Designing a nanobody against a bacterial ArsR/SmtB family transcription factor

The target, a metalloregulator of the ArsR/SmtB family: MEDSTGIDAAAMVAHRGEASGLLKTLANEKRLVICCLLLGGDHTVAELNGALDLSQSALSQHLAVLREADVVRCHRVGQHVRYTLASGPALAVIRALHASFCSP

The starting nanobody, numbered sequentially along its chain: QVQLVESGGGLVQAGGTLKLSCAASGSISSLFYMAWYRQAPGKQRELVASILSDRYIFYADSVKGRFTISKDNAENTLYLRMNSLKPEDTAVYYCKATSVEDLETYEYWGQGTQVTVSS

A model of the two together, with the target as the first chain:
């Protein structure tokens, strides 16, 4: 459904600050790997930490940056917090990067 | 489309060993994440082990040191070698794979293979 704001090339220029901020958030090797793990499926913090060679505090800081930028979201399932990629522009960018660099 | 077929499950005594296989076929070149999950009766499906881009490996604490995930790229087969099996490892084990094609994410699951560990 198209609302009164429409979507076109002019809209991209109008949102250039938001777009640049997103790219800056993703311009980090550790955060990109976190995003690729989450592209594979939802994970708990323990699962992310177990797959990465990061301290718990470093992982927490990266997750906080990703949450603040709405790249990831978290929700409780029982006693565990699970992380997912947020739907929206960040996910589209992550998929495009994967398609360009991780495809044979 | 990707098809995943698990094999290697069965009945084994506590302390025993099993090797699960997950043969992947179809449009498999874009698979980048593969994992083993398990689900015991009345419990939620849980991640057992995973491998991202043939590099980043995770093991659940309950299986670390006993289970080994590996992938044979020539055979397009994911393995789970399970040593020192315990009754609490009894579950249906599922293979999962994730791909990205045409800017869309696709998840694929196998049908599962039963592992039963008797005391």
């Amino acid at each position: 459904m198209e609302d009164s704001t429409g979507i076109d090339a002019a809209a991209m220029v109008a949102h250039r600050g938001e777009a640049s901020g997103l790219l800056k958030t993703l311009a980090n090797e550790k955060r990109l790997v976190i995003c690729c793990l989450l592209l594979g499926g939802d994970h708990t913090v323990a699962e992310l930490n177990g797959a990465l060679d990061l301290s718990q505090s470093a992982l927490s800081q990266h997750l906080a940056v990703l949450r603040e930028a709405d790249v990831v979201r978290c929700h409780r399932v029982g006693q565990h917090v699970r992380y997912t990629l947020a739907s929206g522009p960040a996910l589209a960018v992550i998929r495009a990067l994967h398609a360009s660099f991780c495809s044979p | 489309q990707v098809q995943l077929v698990e094999s290697g499950g069965g009945l084994v005594q506590a302390g025993g060993t099993l090797k699960l296989s997950c043969a992947a076929s179809g449009s498999i070149s874009s698979l980048f994440y593969m994992a083993w999950y398990r689900q015991a009766p009345g419990k939620q499906r849980e991640l057992v082990a995973s491998i991202l881009s043939d590099r980043y490996i995770f093991y659940a604490d309950s299986v670390k040191g006993r289970f080994t995930i590996s992938k044979d790229n020539a055979e397009n087969t994911l393995y789970l070698r399970m040593n020192s099996l315990k009754p609490e490892d009894t579950a249906v084990y599922y293979c999962k794979a994730t791909s990205v094609e045409d800017l869309e994410t696709y998840e694929y699951w196998g049908q599962g293979t039963q592992v039963t560990v008797s005391s």

Nothing here is measured in a lab: every structure and every outcome is a computed prediction.

What happens if the binder takes F32Y and Y33E in CDR1? The pair is predicted to weaken binding greatly. In the starting design, our baseline, Phe32 rests against the target's Leu39, Gly40 and His98, while Tyr33 lies on its Gly40 and hydrogen-bonds to its His43. The variant has no reliable pose. Trading a ring for a charge at 33 may be costly, but either mutation could be responsible.

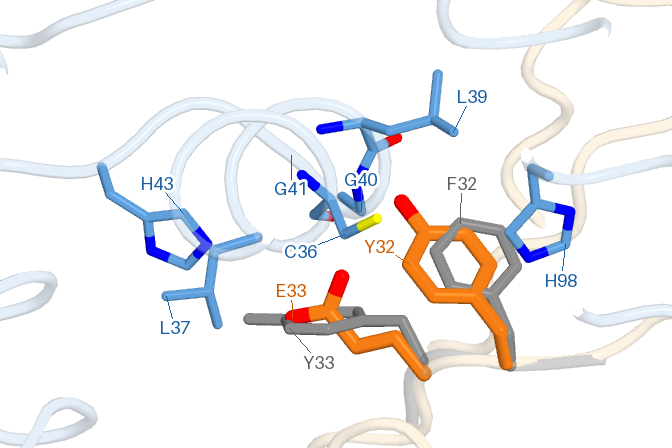
F32Y and Y33E laid onto the baseline pose near the target's Leu39, Gly40, His43 and His98, with old side chains gray, new ones orange and target residues blue. The close-ups each come from a single predicted structure, whose polar contacts are dashed; some don't hold up in repeat predictions, and the text doesn't count them.

How about F32V alone? This is a far poorer predicted binder, with no dependable placement on the target. Valine is hydrophobic but probably too short to span the target's Leu39 and His98 as the ring does, and it offers no hydrogen bond in exchange.

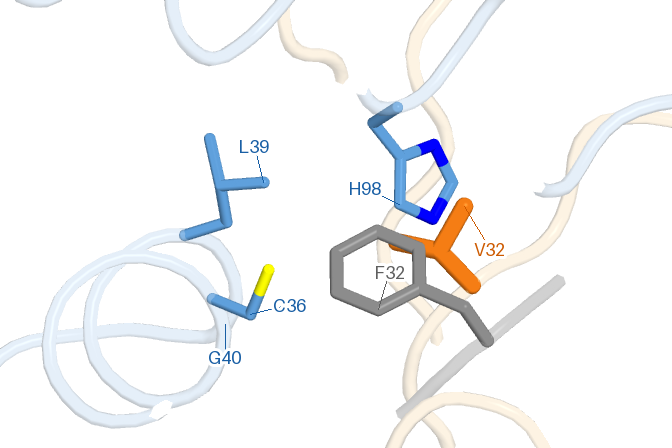
F32V beside the target's Cys36, Leu39, Gly40 and His98.

What does Y56K do in CDR2? It is predicted to destabilize the complex severely. The binder's Tyr56 covers the target's Val33 and Leu52, and with lysine the pose becomes uncertain. A flexible, charged side chain is likely a poor partner for these nonpolar helix residues.

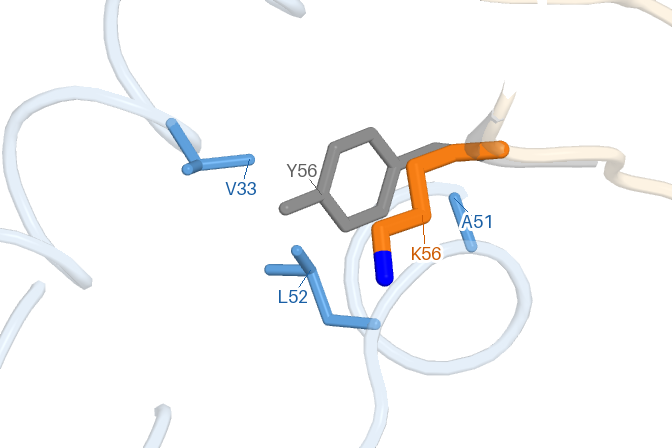
Y56K laid onto the baseline pose near the target's Val33, Ala51 and Leu52.

Suppose the next step combines S30T in CDR1, L52R in CDR2 and E104D in CDR3? The result is expected to be a much weaker binder. In the baseline, Ser30 grazes the target's His98, the binder's Leu52 sits against the target's Cys36 and Leu37, and Glu104 forms a salt bridge with the target's Arg95. No convincing pose remains. Arginine on a hydrophobic patch is a plausible cause, though it is not isolated.

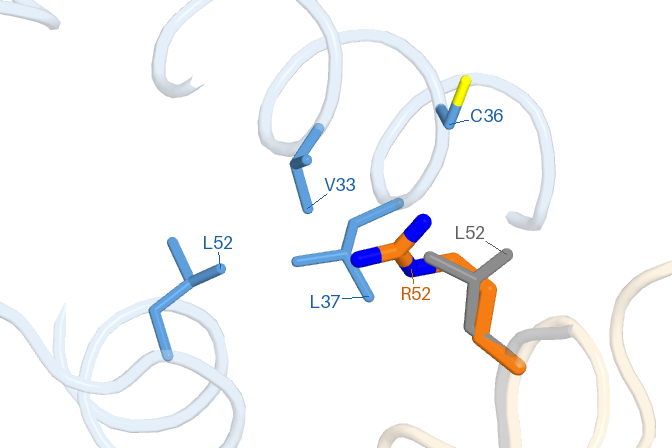
L52R laid onto the baseline pose near the target's Val33, Cys36, Leu37 and Leu52.

And F32T in CDR1, F58Y in CDR2 and E104G in CDR3? Together they are predicted to strengthen binding, and all three enter the baseline. Thr32 gives up the ring's contacts with the target's Leu39 and Gly40, but still touches its His98 and now hydrogen-bonds to it. That bond may be why threonine is tolerated where the similarly sized valine is not. Tyr58 lies on the target's Glu47, Gly50 and Ala51, as phenylalanine did.

Gly104 loses the salt bridge to the target's Arg95, and the binder's Leu103 and Thr105 lose their hydrogen bonds to it too. Those links are evidently dispensable in this combination, although no single mutation can be credited with the gain.

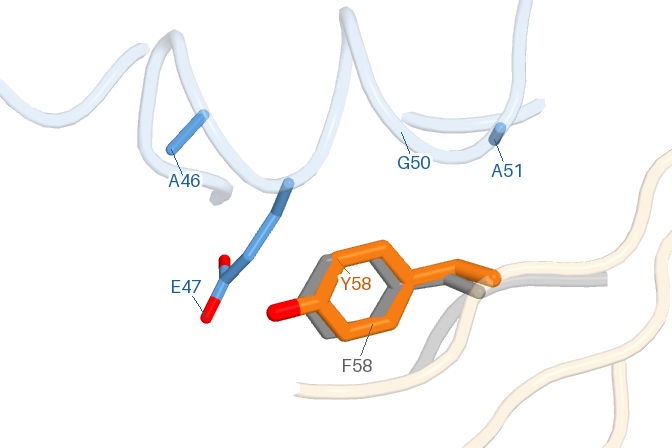
F58Y beside the target's Ala46, Glu47, Gly50 and Ala51.

Does E101L in CDR3 matter? Predicted binding is essentially unchanged, so the baseline keeps Glu101. The glutamate only brushes the target's Arg95, whereas Leu101 hydrogen-bonds to it through the backbone. That bond needs no particular side chain and brings no evident gain.

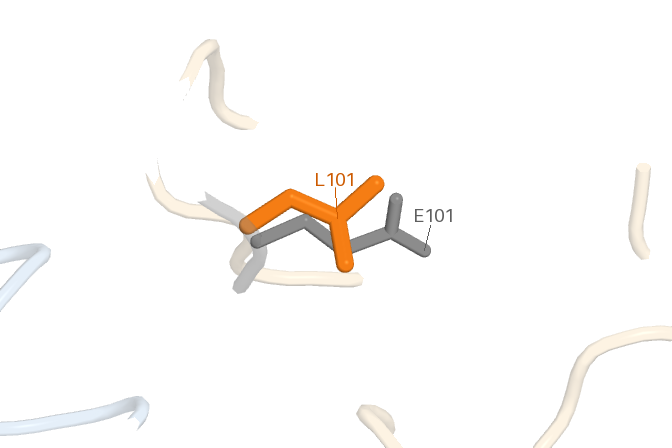
E101L, with no target residue close enough to be drawn.

What follows from S29Y in CDR1 with L52V in CDR2? A far poorer predicted binder results, and its pose is unresolved. Ser29 has no consistent contact with the target, while the binder's Leu52 leans on the target's Cys36 and Leu37. Valine may be too short to reach them, though the bulky new tyrosine could also interfere.

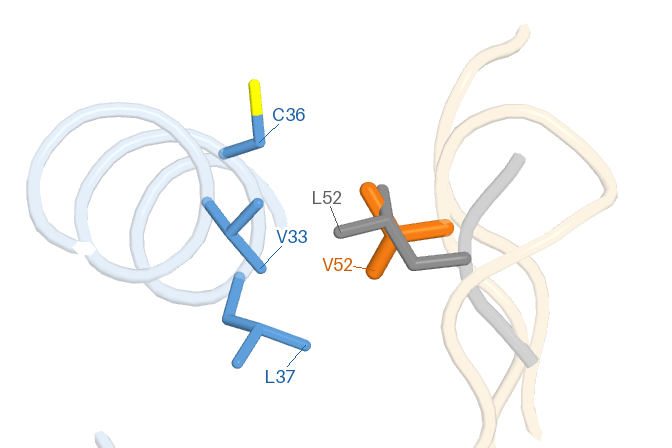
L52V beside the target's Val33, Cys36 and Leu37.

How does CDR3 respond to V100W and T105Y? These mutations are predicted to destabilize the complex greatly. Val100 nestles among the target's Leu39, Arg95 and His98, and Thr105 skims its Leu39 and Arg95. The variant cannot be placed with confidence, perhaps because two large rings crowd that space.

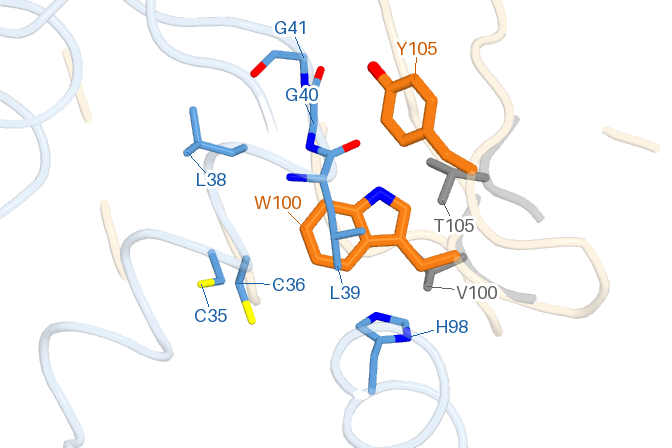
V100W and T105Y laid onto the baseline pose near the target's Cys36, Leu39, Gly40 and His98.

What if Y33R in CDR1 accompanies Y56R in CDR2? Binding is predicted to weaken sharply, and no trustworthy pose emerges. The step removes both the ring on the target's Gly40 and His43 and the ring on its Val33 and Leu52. Arginine can donate hydrogen bonds, but probably cannot replace this aromatic packing.

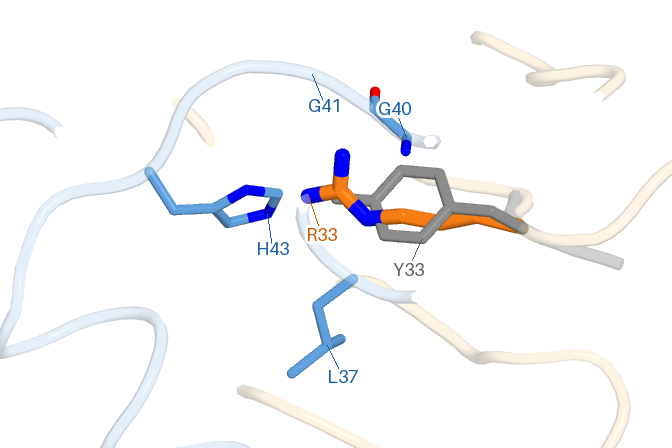
Y33R laid onto the baseline pose near the target's Leu37, Gly40, Gly41 and His43.

Now, what of L31I in CDR1 together with E101L in CDR3? This is a better predicted binder, and both mutations join the baseline. Position 31 has no lasting target contact before or after, and Leu101 only grazes the target's Arg95, like the glutamate. Since E101L alone was neutral, L31I or the pairing seems to matter, but the contacts do not explain how.

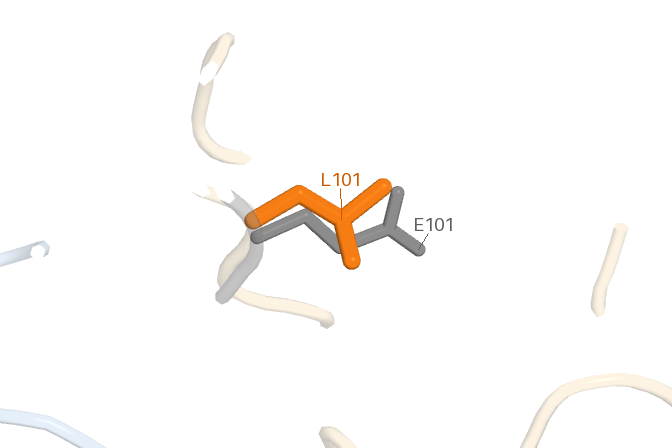
E101L, with no target residue near enough to appear.

What is the effect of Y33T in CDR1? The variant is expected to be a much weaker binder and has no settled pose. This step isolates Tyr33. Threonine keeps a hydroxyl, but presumably lacks the reach to bond with the target's His43 and the flat face to cover its Gly40.

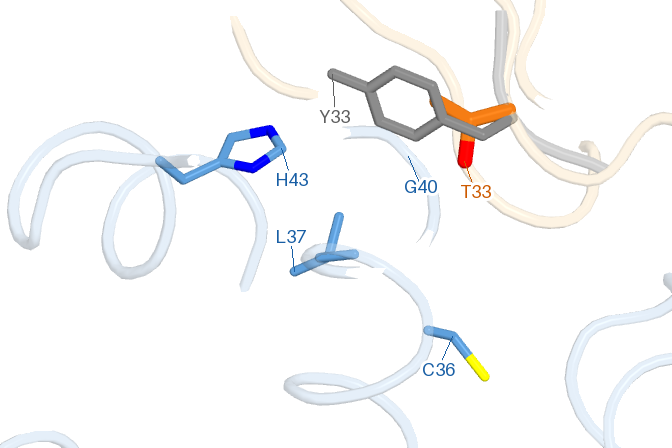
Y33T beside the target's Cys36, Leu37, Gly40 and His43.

Where does S50L in CDR2 lead? It is predicted to stabilize the complex and becomes part of the baseline. Ser50 makes no regular target contact, whereas Leu50 lightly touches the target's Leu37 and His43. The binder's Tyr33 now meets that Leu37 as well, so the leucine may fill a gap and help seat the ring.

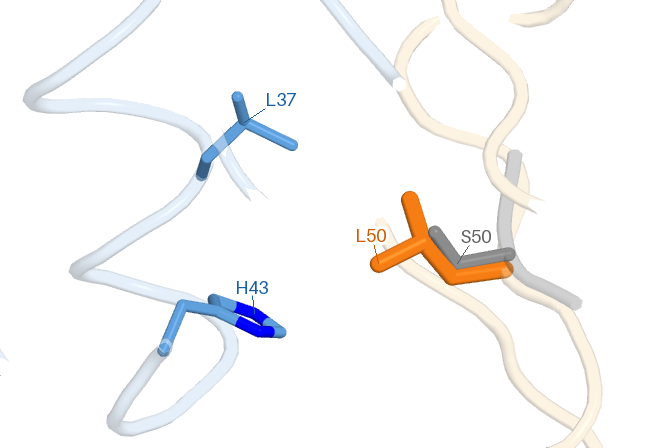
S50L beside the target's Leu37 and His43.

What comes of T98K and G104N in CDR3? They are predicted to weaken binding greatly. Thr98 hydrogen-bonds to the backbone of the target's Gly40, while Lys98 still touches that residue but loses the bond. Asn104 drops glycine's faint contact with the target's Arg95. Elsewhere, the binder's Thr32 stops packing against the target's His98 and Cys102, and the binder's Ser53 loses its hydrogen bond to the Cys102 backbone. The disturbance thus spreads, though either mutation could start it.

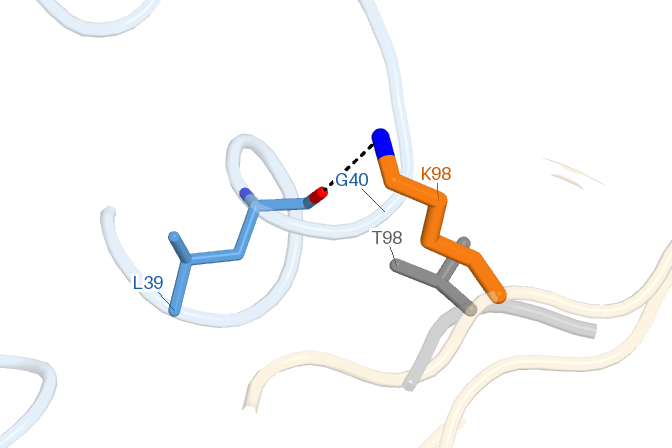
T98K beside the target's Leu39 and Gly40.

And T98H on its own? It gives a far poorer predicted binder, without a credible pose. Histidine can form hydrogen bonds, but like lysine it is larger than threonine. The close approach to the target's Gly40 backbone probably calls for a short polar side chain.

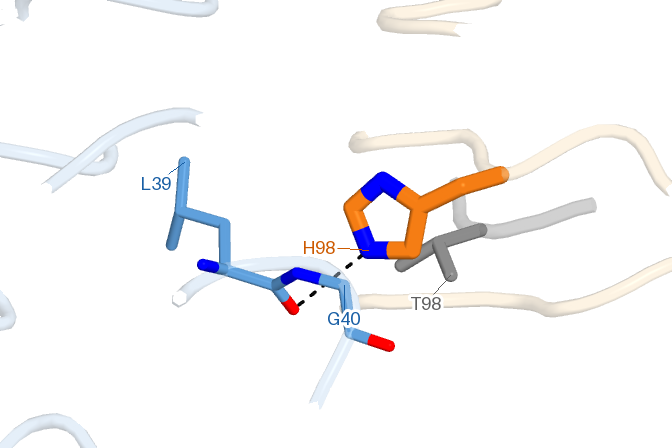
T98H beside the target's Leu39 and Gly40.

What about I57A in CDR2 with V100A in CDR3? The complex is predicted to be much less stable, and its arrangement is uncertain. Ile57 only skims the target's Gly50 and Ala51, so lost packing between Val100 and the target's Leu39, Arg95 and His98 is the likelier cause. Ile57 might also support its own loop, however.

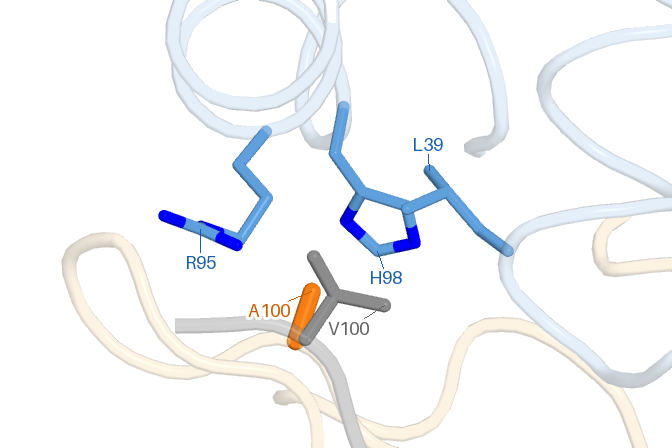
V100A laid onto the baseline pose near the target's Leu39, Arg95 and His98.

What does L50F do in CDR2? Predicted binding stays about level, and the baseline retains Leu50. Phenylalanine turns leucine's light touches into fuller packing on the target's Leu37 and His43 and also reaches its Ala51. Meanwhile, the binder's Tyr33 loses Leu37 and its Tyr58 loses Ala51, so the ring seems merely to take over its neighbours' contacts.

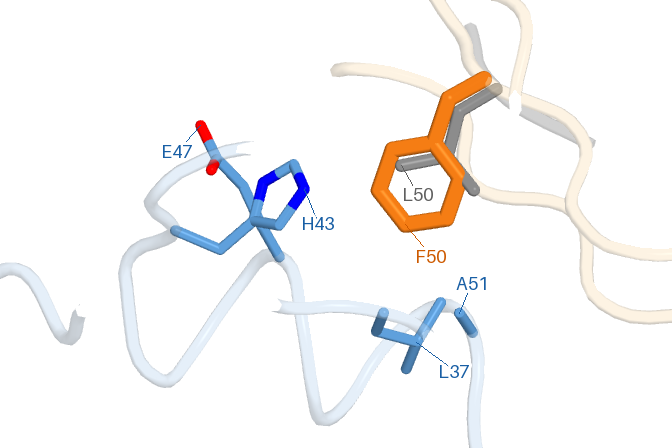
L50F beside the target's Leu37, His43, Glu47 and Ala51.

The best design overall carries L31I, F32T, S50L, F58Y, E101L and E104G. It has a confidently modelled interface and is expected to be a much stronger binder than the start.

Its sequence: QVQLVESGGGLVQAGGTLKLSCAASGSISSITYMAWYRQAPGKQRELVALILSDRYIYYADSVKGRFTISKDNAENTLYLRMNSLKPEDTAVYYCKATSVLDLGTYEYWGQGTQVTVSS

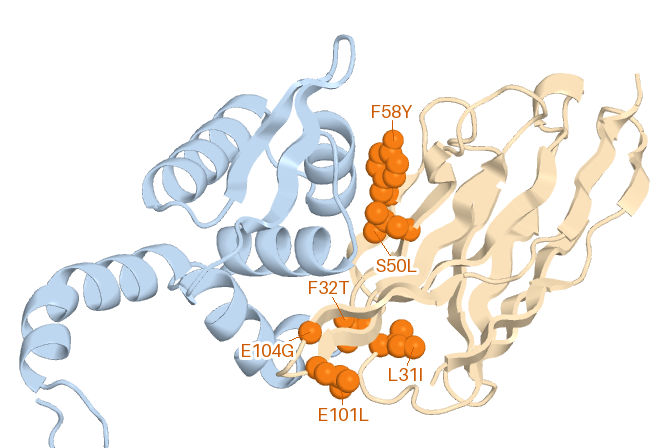
The whole final complex, with the target pale blue, the binder pale orange and side chains that differ from the start as orange spheres.

What does this target want, then? The predictions favor nonpolar cover for its helices: an aromatic ring at binder position 56 over the target's Val33 and Leu52, leucine at 52 on its Cys36 and Leu37, and a ring at 58 along its Glu47, Gly50 and Ala51. Leucine or phenylalanine suits binder position 50, and valine at 100 fits among the target's Leu39, Arg95 and His98.

They also favor well-placed hydrogen bonds, from the binder's Tyr33 to the target's His43, from Lys96 and Thr98 to its Gly40 backbone, from Thr32 to its His98, and from Ser53 to its Cys102 backbone. The salt bridge to the target's Arg95 appears optional.

The predictions argue against lysine at binder position 56, threonine at 33, valine at 32 and bulky side chains at 98. Charges at 33 or 52, a shorter residue at 52 and a change of size at 100 also look risky, though those were tried only alongside other mutations.